Engineer: The target is dihydrodipicolinate reductase from Rhodobacterales. Its site is a largely hydrophobic patch of strands and loops, and the binder is a nanobody.

Target sequence: MCPKTNRFPPTVNAMSVPMALVLVMSLATPCWAQGTQNIRTRDEFLALVEGARLSTLGMVMRIRGDGSITGRAFGTPLRGTWDWSDTYFCSALRFGGRNHARNCQTVMVISHTLRMTEDEGRGLFTDFWLRR

Starting nanobody: QVQLVESGGGLVQPGGSLRLSCVDSRSISSTRYMNWYRQAPGKERELVAALYRDGGANYADSVKGRFTISRDNAKNTVYLQMRDLKPEDTAVYYCNLSESLFATNAPWGQGTQVTVSS

The predicted pose of the binder on its target:
């Protein structure tokens, strides 16, 4: 089922939405790819996040194919590293003068958000909006 | 469902001080993160301060040096001490208790209004 509803958050400005919708519809996303999808491989993951800004309350970051993470948390610089292990996104972050130890997370696409669930899917989750 | 009750808001003049409280029926001593957010009218909710279980804290740049987050485990209470308040601090303030700093599925309370005006 392909809903015709806007797939971006309401705060996306009008100039960005038409350009993004044209590119997405013509190049990247078949209609059936819009539902819920578990991301199980590194290549699937990078296809979603490379070149994208991942944002949530209090944090924005970019994830690069070279295993690096950059961004901001609480208005301060955020840096990190990541790798893909088995079916998990595993990352270690540093921000606010603190190291946040490596944690491996399940990754799921839910509409236009990327849900990362800590402790190999047993923990709490964070939903990230993807913006290009 | 767990209920968070925020209190201590009010009307204050610029340069004034307020202390917000957040009470949770659960023990907060095991909670990894105790956070304060705020939402001004017509704006998105933003993270203001986070307190780690070990007593360390992080602050948004806009409040660093003016706000202090703390806790009293015996009272199951998290505090936000706000000093040198400015009109741009006007917002509804919410607390949030979580095992993940940015967890989306943590519950929200009703908030407490802070208004800074001359």
């Amino acid at each position: 089922m392909c809903p015709k509803t806007n797939r971006f958050p309401p705060t996306v400005n009008a100039m960005s939405v038409p350009m993004a919708l044209v590119l997405v519809m013509s190049l990247a996303t078949p209609c059936w790819a819009q539902g819920t999808q578990n991301i199980r491989t590194r290549d699937e993951f990078l296809a979603l996040v490379e070149g994208a800004r991942l944002s949530t309350l209090g944090m924005v970051m970019r994830i690069r194919g070279d295993g690096s993470i950059t961004g901001r948390a609480f208005g301060t610089p955020l840096r990190g590293t990541w790798d893909w292990s088995d079916t998990y996104f595993c990352s270690a972050l540093r921000f606010g003068g603190r190291n946040h130890a490596r944690n491996c997370q399940t990754v799921m696409v839910i509409s236009h958000t990327l849900r990362m669930t800590e402790d190999e899917g047993r923990g709490l989750f964070t939903d990230f909006w993807l913006r290009r | 469902q767990v209920q968070l009750v925020e209190s201590g808001g009010g009307l204050v003049q610029p340069g004034g001080s307020l202390r917000l409280s957040c009470v949770d029926s659960r023990s907060i001593s095991s909670t990894r993160y105790m956070n304060w957010y705020r939402q001004a009218p017509g704006k998105e909710r933003e993270l203001v301060a986070a307190l780690y279980r070990d007593g360390g804290a992080n602050y948004a740049d806009s409040v660093k040096g003016r706000f202090t987050i703390s806790r009293d485990n015996a009272k199951n209470t998290v505090y936000l001490q706000m000093r040198d308040l400015k009109p741009e601090d006007t917002a509804v303030y919410y607390c949030n208790l979580s095992e993940s700093l940015f967890a989306t599925n943590a519950p929200w309370g009703q908030g407490t209004q802070v208004t800074v005006s001359s």

Analyst: All structures and binding effects here are model predictions, so experiments might show something different. Numbering runs sequentially along each chain, without an antibody scheme, and every edit is in the binder.

Engineer: What comes of asparagine 58 to tyrosine in CDR2, with framework tyrosine 59 to leucine?

Analyst: Asn58 contacts target Phe74 and hydrogen-bonds to the target's Gly96 backbone, while Tyr59 grazes Phe74. The mutant is predicted to bind better and becomes the working design. Tyr58 lies against target Gly96 and Gly97, whose exposed backbone may suit a flat ring; Leu59 has no stable contact. The pose shifts, bringing binder Tyr37 onto target Phe74 and giving binder Leu47 a backbone hydrogen bond there.

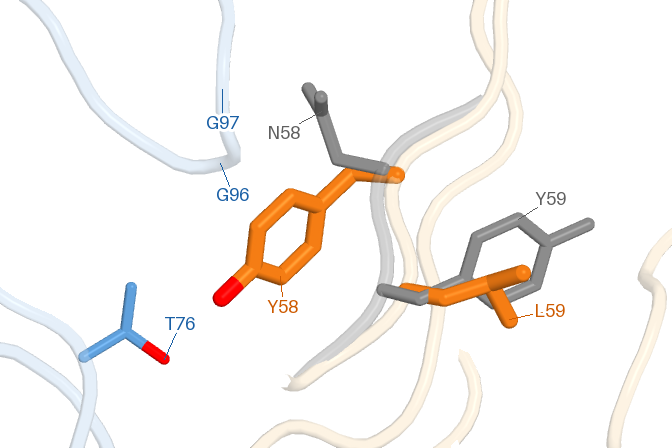
Asparagine 58 to tyrosine and tyrosine 59 to leucine, old side chains gray and new orange, with target Thr76, Gly96 and Gly97 blue. Here and below, any dashes link polar atoms that lie close in one sampled model; the discussion ignores those that don't recur across predictions.

Engineer: And tyrosine 58 to phenylalanine, with serine 98 to aspartate in CDR3?

Analyst: Tyr58 covers those glycines, and Ser98 brushes target Leu124. The pair is strongly disfavored by the calculation. No reliable pose emerges, so contacts cannot say whether the lost hydroxyl or the added charge matters.

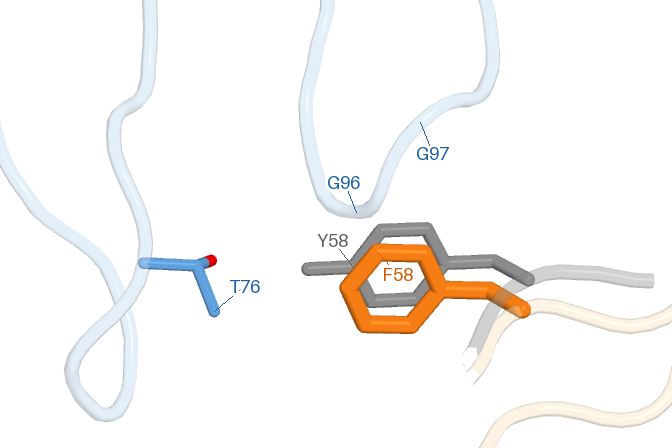
Tyrosine 58 to phenylalanine, beside target Thr76, Gly96 and Gly97.

Engineer: What about leucine 101 to lysine and phenylalanine 102 to tyrosine, in CDR3?

Analyst: Leu101 touches target Leu93, Phe95 and His100; Phe102 sits among target Met59, Ala73, Leu78, Leu93 and Phe95. This mutant is expected to be a much weaker binder. Its placement is uncertain, but burying a charge or hydroxyl in so greasy a patch is probably costly.

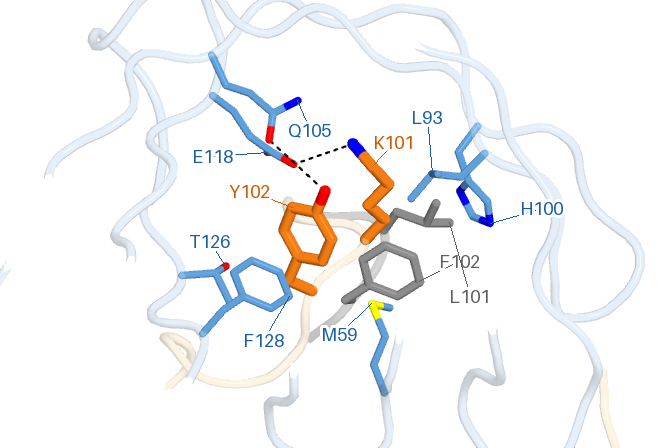
Leucine 101 to lysine and phenylalanine 102 to tyrosine, with target Met59, Leu93 and His100.

Engineer: How about threonine 31 to isoleucine in CDR1 and glycine 56 to phenylalanine in CDR2?

Analyst: Thr31 has no lasting contact, and Gly56 only skims target Arg98. The edits are predicted to stabilize the complex, and both enter the working design. Phe56 rests on target Gly97 and Arg98, while Ile31 stays uninvolved, so the added ring is the likelier contributor.

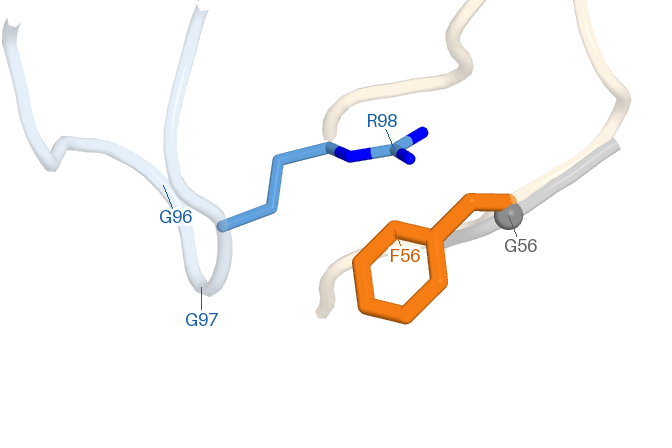
Glycine 56 to phenylalanine, beside target Gly96, Gly97 and Arg98.

Engineer: And phenylalanine 56 to glycine with tyrosine 58 to phenylalanine?

Analyst: Together these rings cover target Gly96 through Arg98. The mutant is inferior by the score. Phe58 touches target Thr76 and Gly96, but Gly56 holds nothing, and binder Arg45 and Trp108 leave target Phe74. Reduced packing plausibly explains it.

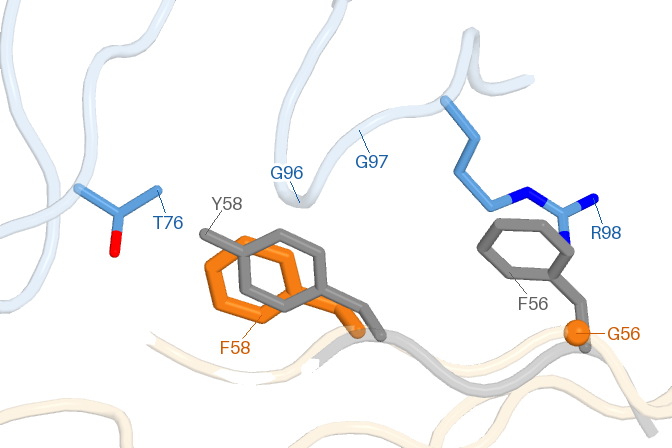
Phenylalanine 56 to glycine and tyrosine 58 to phenylalanine, with target Thr76, Gly96, Gly97 and Arg98.

Engineer: What of phenylalanine 56 to tryptophan with serine 98 to asparagine?

Analyst: Phe56 lies on target Gly97 and Arg98, and binder Ser98 just reaches target Leu124. The mutant is predicted to bind far worse, with no dependable pose. Either larger side chain might fit poorly.

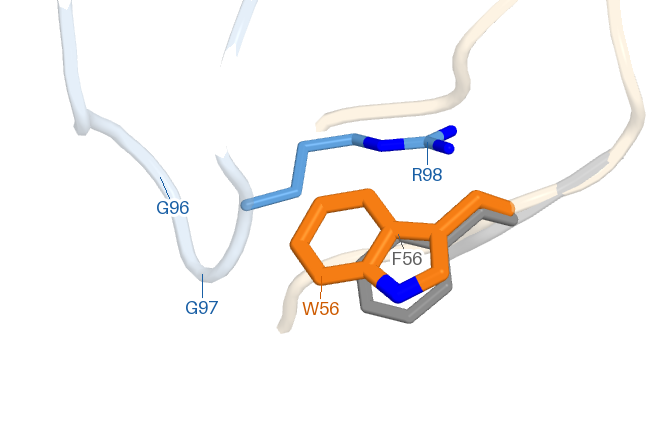
Phenylalanine 56 to tryptophan, overlaid on the earlier pose near target Gly97 and Arg98.

Engineer: What happens with arginine 32 to lysine in CDR1 and asparagine 105 to aspartate in CDR3?

Analyst: Arg32 grazes target Asp119, and Asn105 contacts target Phe125. This pair is favored by the calculation and joins the working design. Asp105 meets target Leu124, while Lys32 has no steady partner. Binder Tyr52 gains a hydrogen bond to the target's Phe95 backbone, but binder Ser100 loses its bond to target Glu118 and its packing against Leu124. These mixed changes offer no clear explanation.

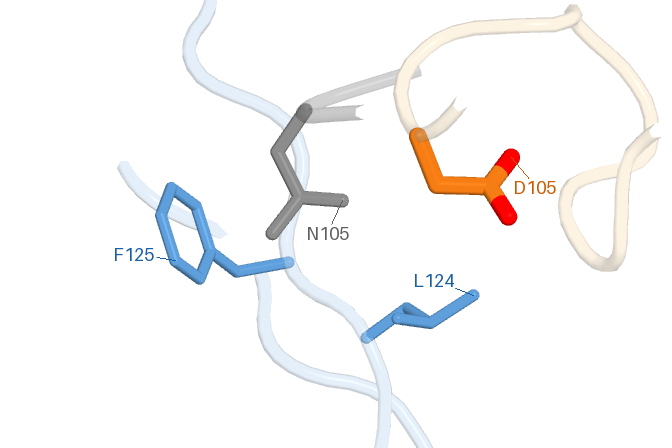
Asparagine 105 to aspartate, beside target Leu124 and Phe125.

Engineer: And tyrosine 52 to glutamine with phenylalanine 56 to threonine, both in CDR2?

Analyst: Tyr52 hydrogen-bonds to the target backbone at Phe95 and Gly96 and leans on target Arg98 and His100. Phe56 covers target Gly97 and Arg98. The edits are predicted to destabilize the complex greatly. No trustworthy pose remains, perhaps because smaller polar groups cannot replace the rings' packing.

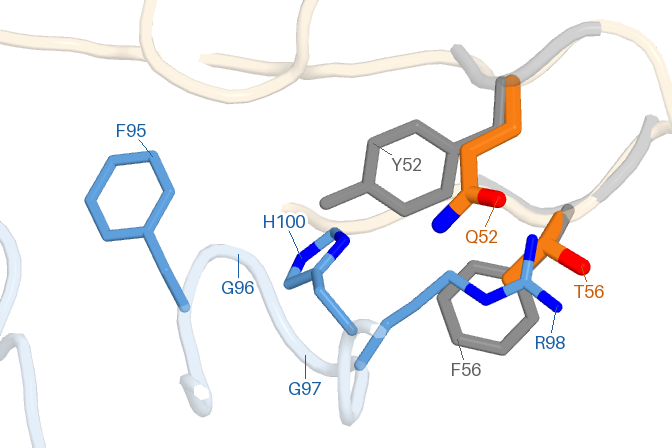
Tyrosine 52 to glutamine and phenylalanine 56 to threonine, overlaid on the earlier pose near target Phe95, Arg98 and His100.

Engineer: How do tyrosine 52 to tryptophan and tyrosine 58 to threonine fare?

Analyst: Tyr52 makes those backbone bonds, and Tyr58 touches target Thr76, Gly96 and Gly97. By the score, this mutant is far inferior. The pose shifts: both new residues meet target Phe74, Trp52 also contacts target Phe95, and binder Leu47 loses its backbone bond. The tyrosines may help set the binder's orientation.

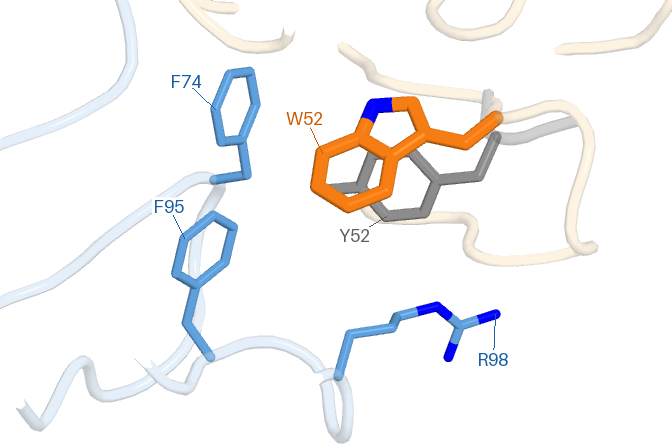
Tyrosine 52 to tryptophan, with target Phe74, Phe95 and Arg98.

Engineer: What about tyrosine 52 to glutamine with phenylalanine 102 to methionine?

Analyst: Tyr52 holds the target backbone, and Phe102 occupies the hydrophobic patch. The calculation strongly disfavors the mutant and leaves its pose unresolved. Flexible chains may substitute poorly for rigid rings.

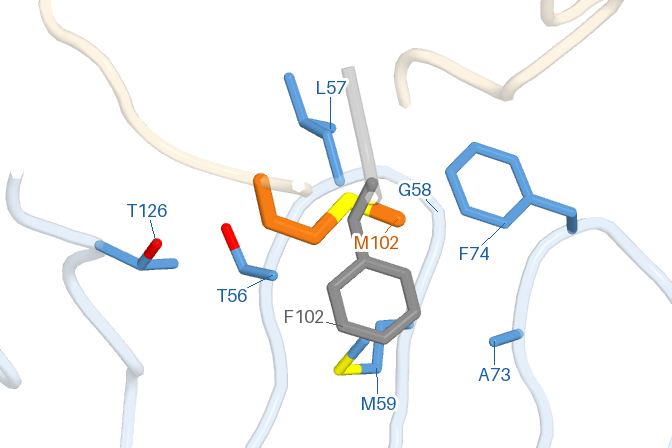
Phenylalanine 102 to methionine, with target Met59, Ala73 and Phe74.

Engineer: And tyrosine 52 to alanine with leucine 101 to serine?

Analyst: Both original residues contact target Phe95 and His100. A far weaker binder is expected. There is no convincing pose, though such short side chains would presumably leave that surface uncovered.

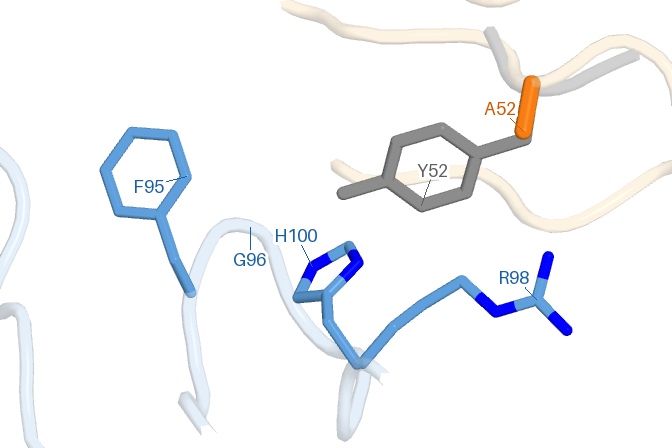
Tyrosine 52 to alanine, overlaid on the earlier pose near target Phe95, Arg98 and His100.

Engineer: What of tyrosine 33 to phenylalanine in CDR1, with phenylalanine 102 to tyrosine?

Analyst: Tyr33 brushes target His100, while Phe102 nestles in the hydrophobic patch. Binding is predicted to be much worse, with no settled pose. Both mutants carrying Tyr102 fare badly, suggesting its hydroxyl is unwelcome, though neither isolates it.

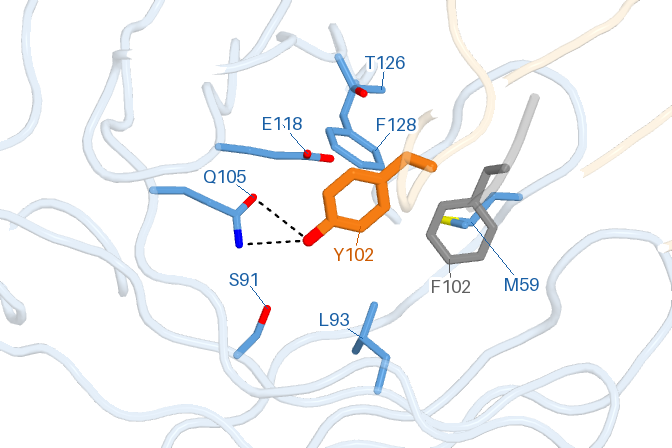
Phenylalanine 102 to tyrosine, with target Met59, Leu93 and Glu118.

Engineer: And tyrosine 33 to leucine with serine 100 to threonine in CDR3?

Analyst: Tyr33 and Ser100 lightly touch target His100 and Leu124, respectively. The pair is predicted to destabilize the complex severely. The pose is uncertain, and such faint contacts don't explain the result.

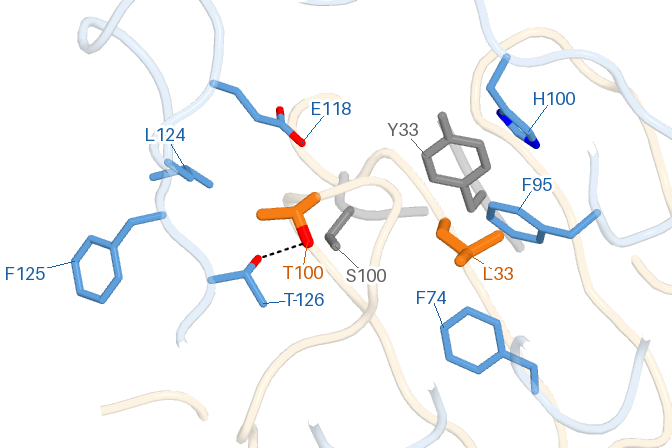
Tyrosine 33 to leucine and serine 100 to threonine, with target His100, Glu118 and Leu124.

Engineer: How about tyrosine 58 to phenylalanine with leucine 101 to asparagine?

Analyst: Tyr58 rests on target Thr76 and the glycines, and Leu101 on target Phe95 and His100. This mutant is far inferior by the score and cannot be placed reliably. A polar amide may suit that surface poorly, although the lost hydroxyl could also contribute.

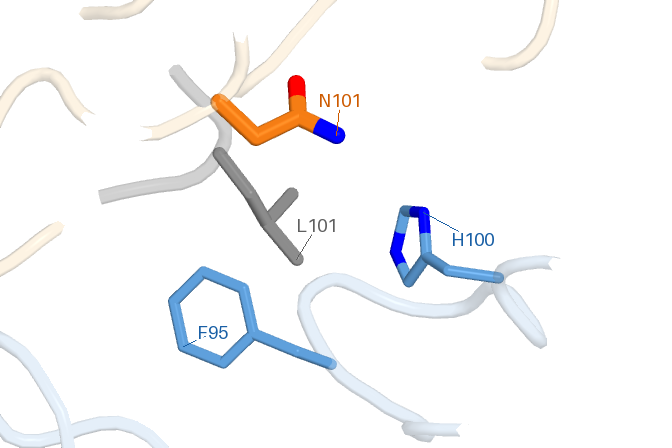
Leucine 101 to asparagine, overlaid on the earlier pose near target Phe95 and His100.

Engineer: What comes of glutamate 99 to tyrosine and phenylalanine 102 to valine, in CDR3?

Analyst: Glu99 skims target Leu124, and Phe102 spans the hydrophobic patch. The mutant is expected to be a much weaker binder and lacks a credible pose. Valine is hydrophobic but may be too short to fill the space.

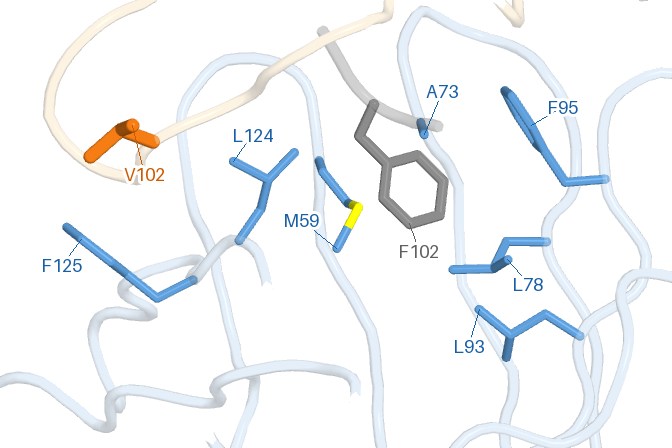
Phenylalanine 102 to valine, overlaid on the earlier pose near target Met59, Leu78 and Phe95.

Engineer: And serine 100 to threonine with leucine 101 to isoleucine?

Analyst: Ser100 grazes target Leu124, and Leu101 contacts target Phe95 and His100. The mutant is predicted to bind about equally well, so the working design stays. Ile101 keeps only His100, but Thr100 settles against Leu124 and binder Thr104 reaches target Thr126, possibly compensating. Tolerance of Thr100 here points suspicion at Leu33 in the earlier pairing.

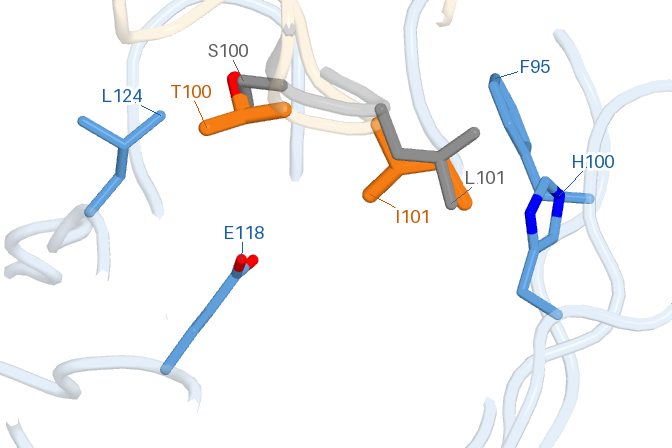
Serine 100 to threonine and leucine 101 to isoleucine, with target Phe95, His100 and Leu124.

Engineer: Which design comes out best overall?

Analyst: The one carrying Ile31, Lys32, Phe56, Tyr58, Leu59 and Asp105. It is predicted to bind far better than the start, with a confidently modelled interface.

Final sequence: QVQLVESGGGLVQPGGSLRLSCVDSRSISSIKYMNWYRQAPGKERELVAALYRDGFAYLADSVKGRFTISRDNAKNTVYLQMRDLKPEDTAVYYCNLSESLFATDAPWGQGTQVTVSS

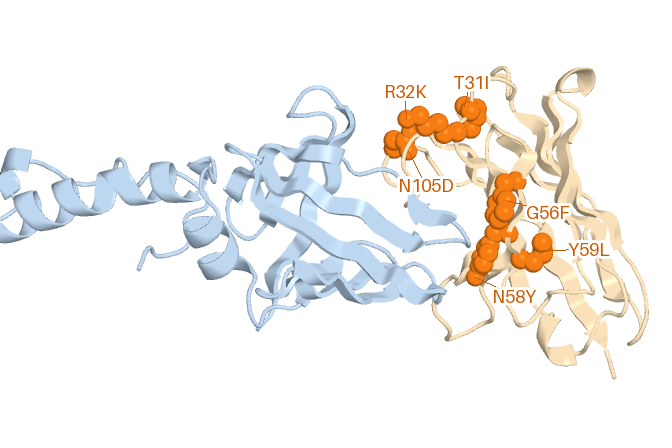
The final complex, with the target pale blue, the binder pale orange and side chains that differ from the start as orange spheres.

Engineer: What does this target want from a binder?

Analyst: In CDR3, the predictions favor phenylalanine at 102 for the hydrophobic patch around target Met59 and Phe95, with leucine or isoleucine at 101. In CDR2, they favor aromatic rings along target Phe95 through Arg98: Tyr52 for backbone hydrogen bonds, and Phe56 and Tyr58 for packing. Binder Asp54 adds a salt bridge to target Arg98, while framework Tyr37, Leu47 and Trp108 gather around target Phe74.

They disfavor polar residues at binder position 101, replacing Phe102 or Tyr52, and removing the rings at 56 and 58. Binder Tyr33 and Ser98 also seem best left alone despite their faint contacts. Since every mutant pairs two edits, each single-position preference remains an inference.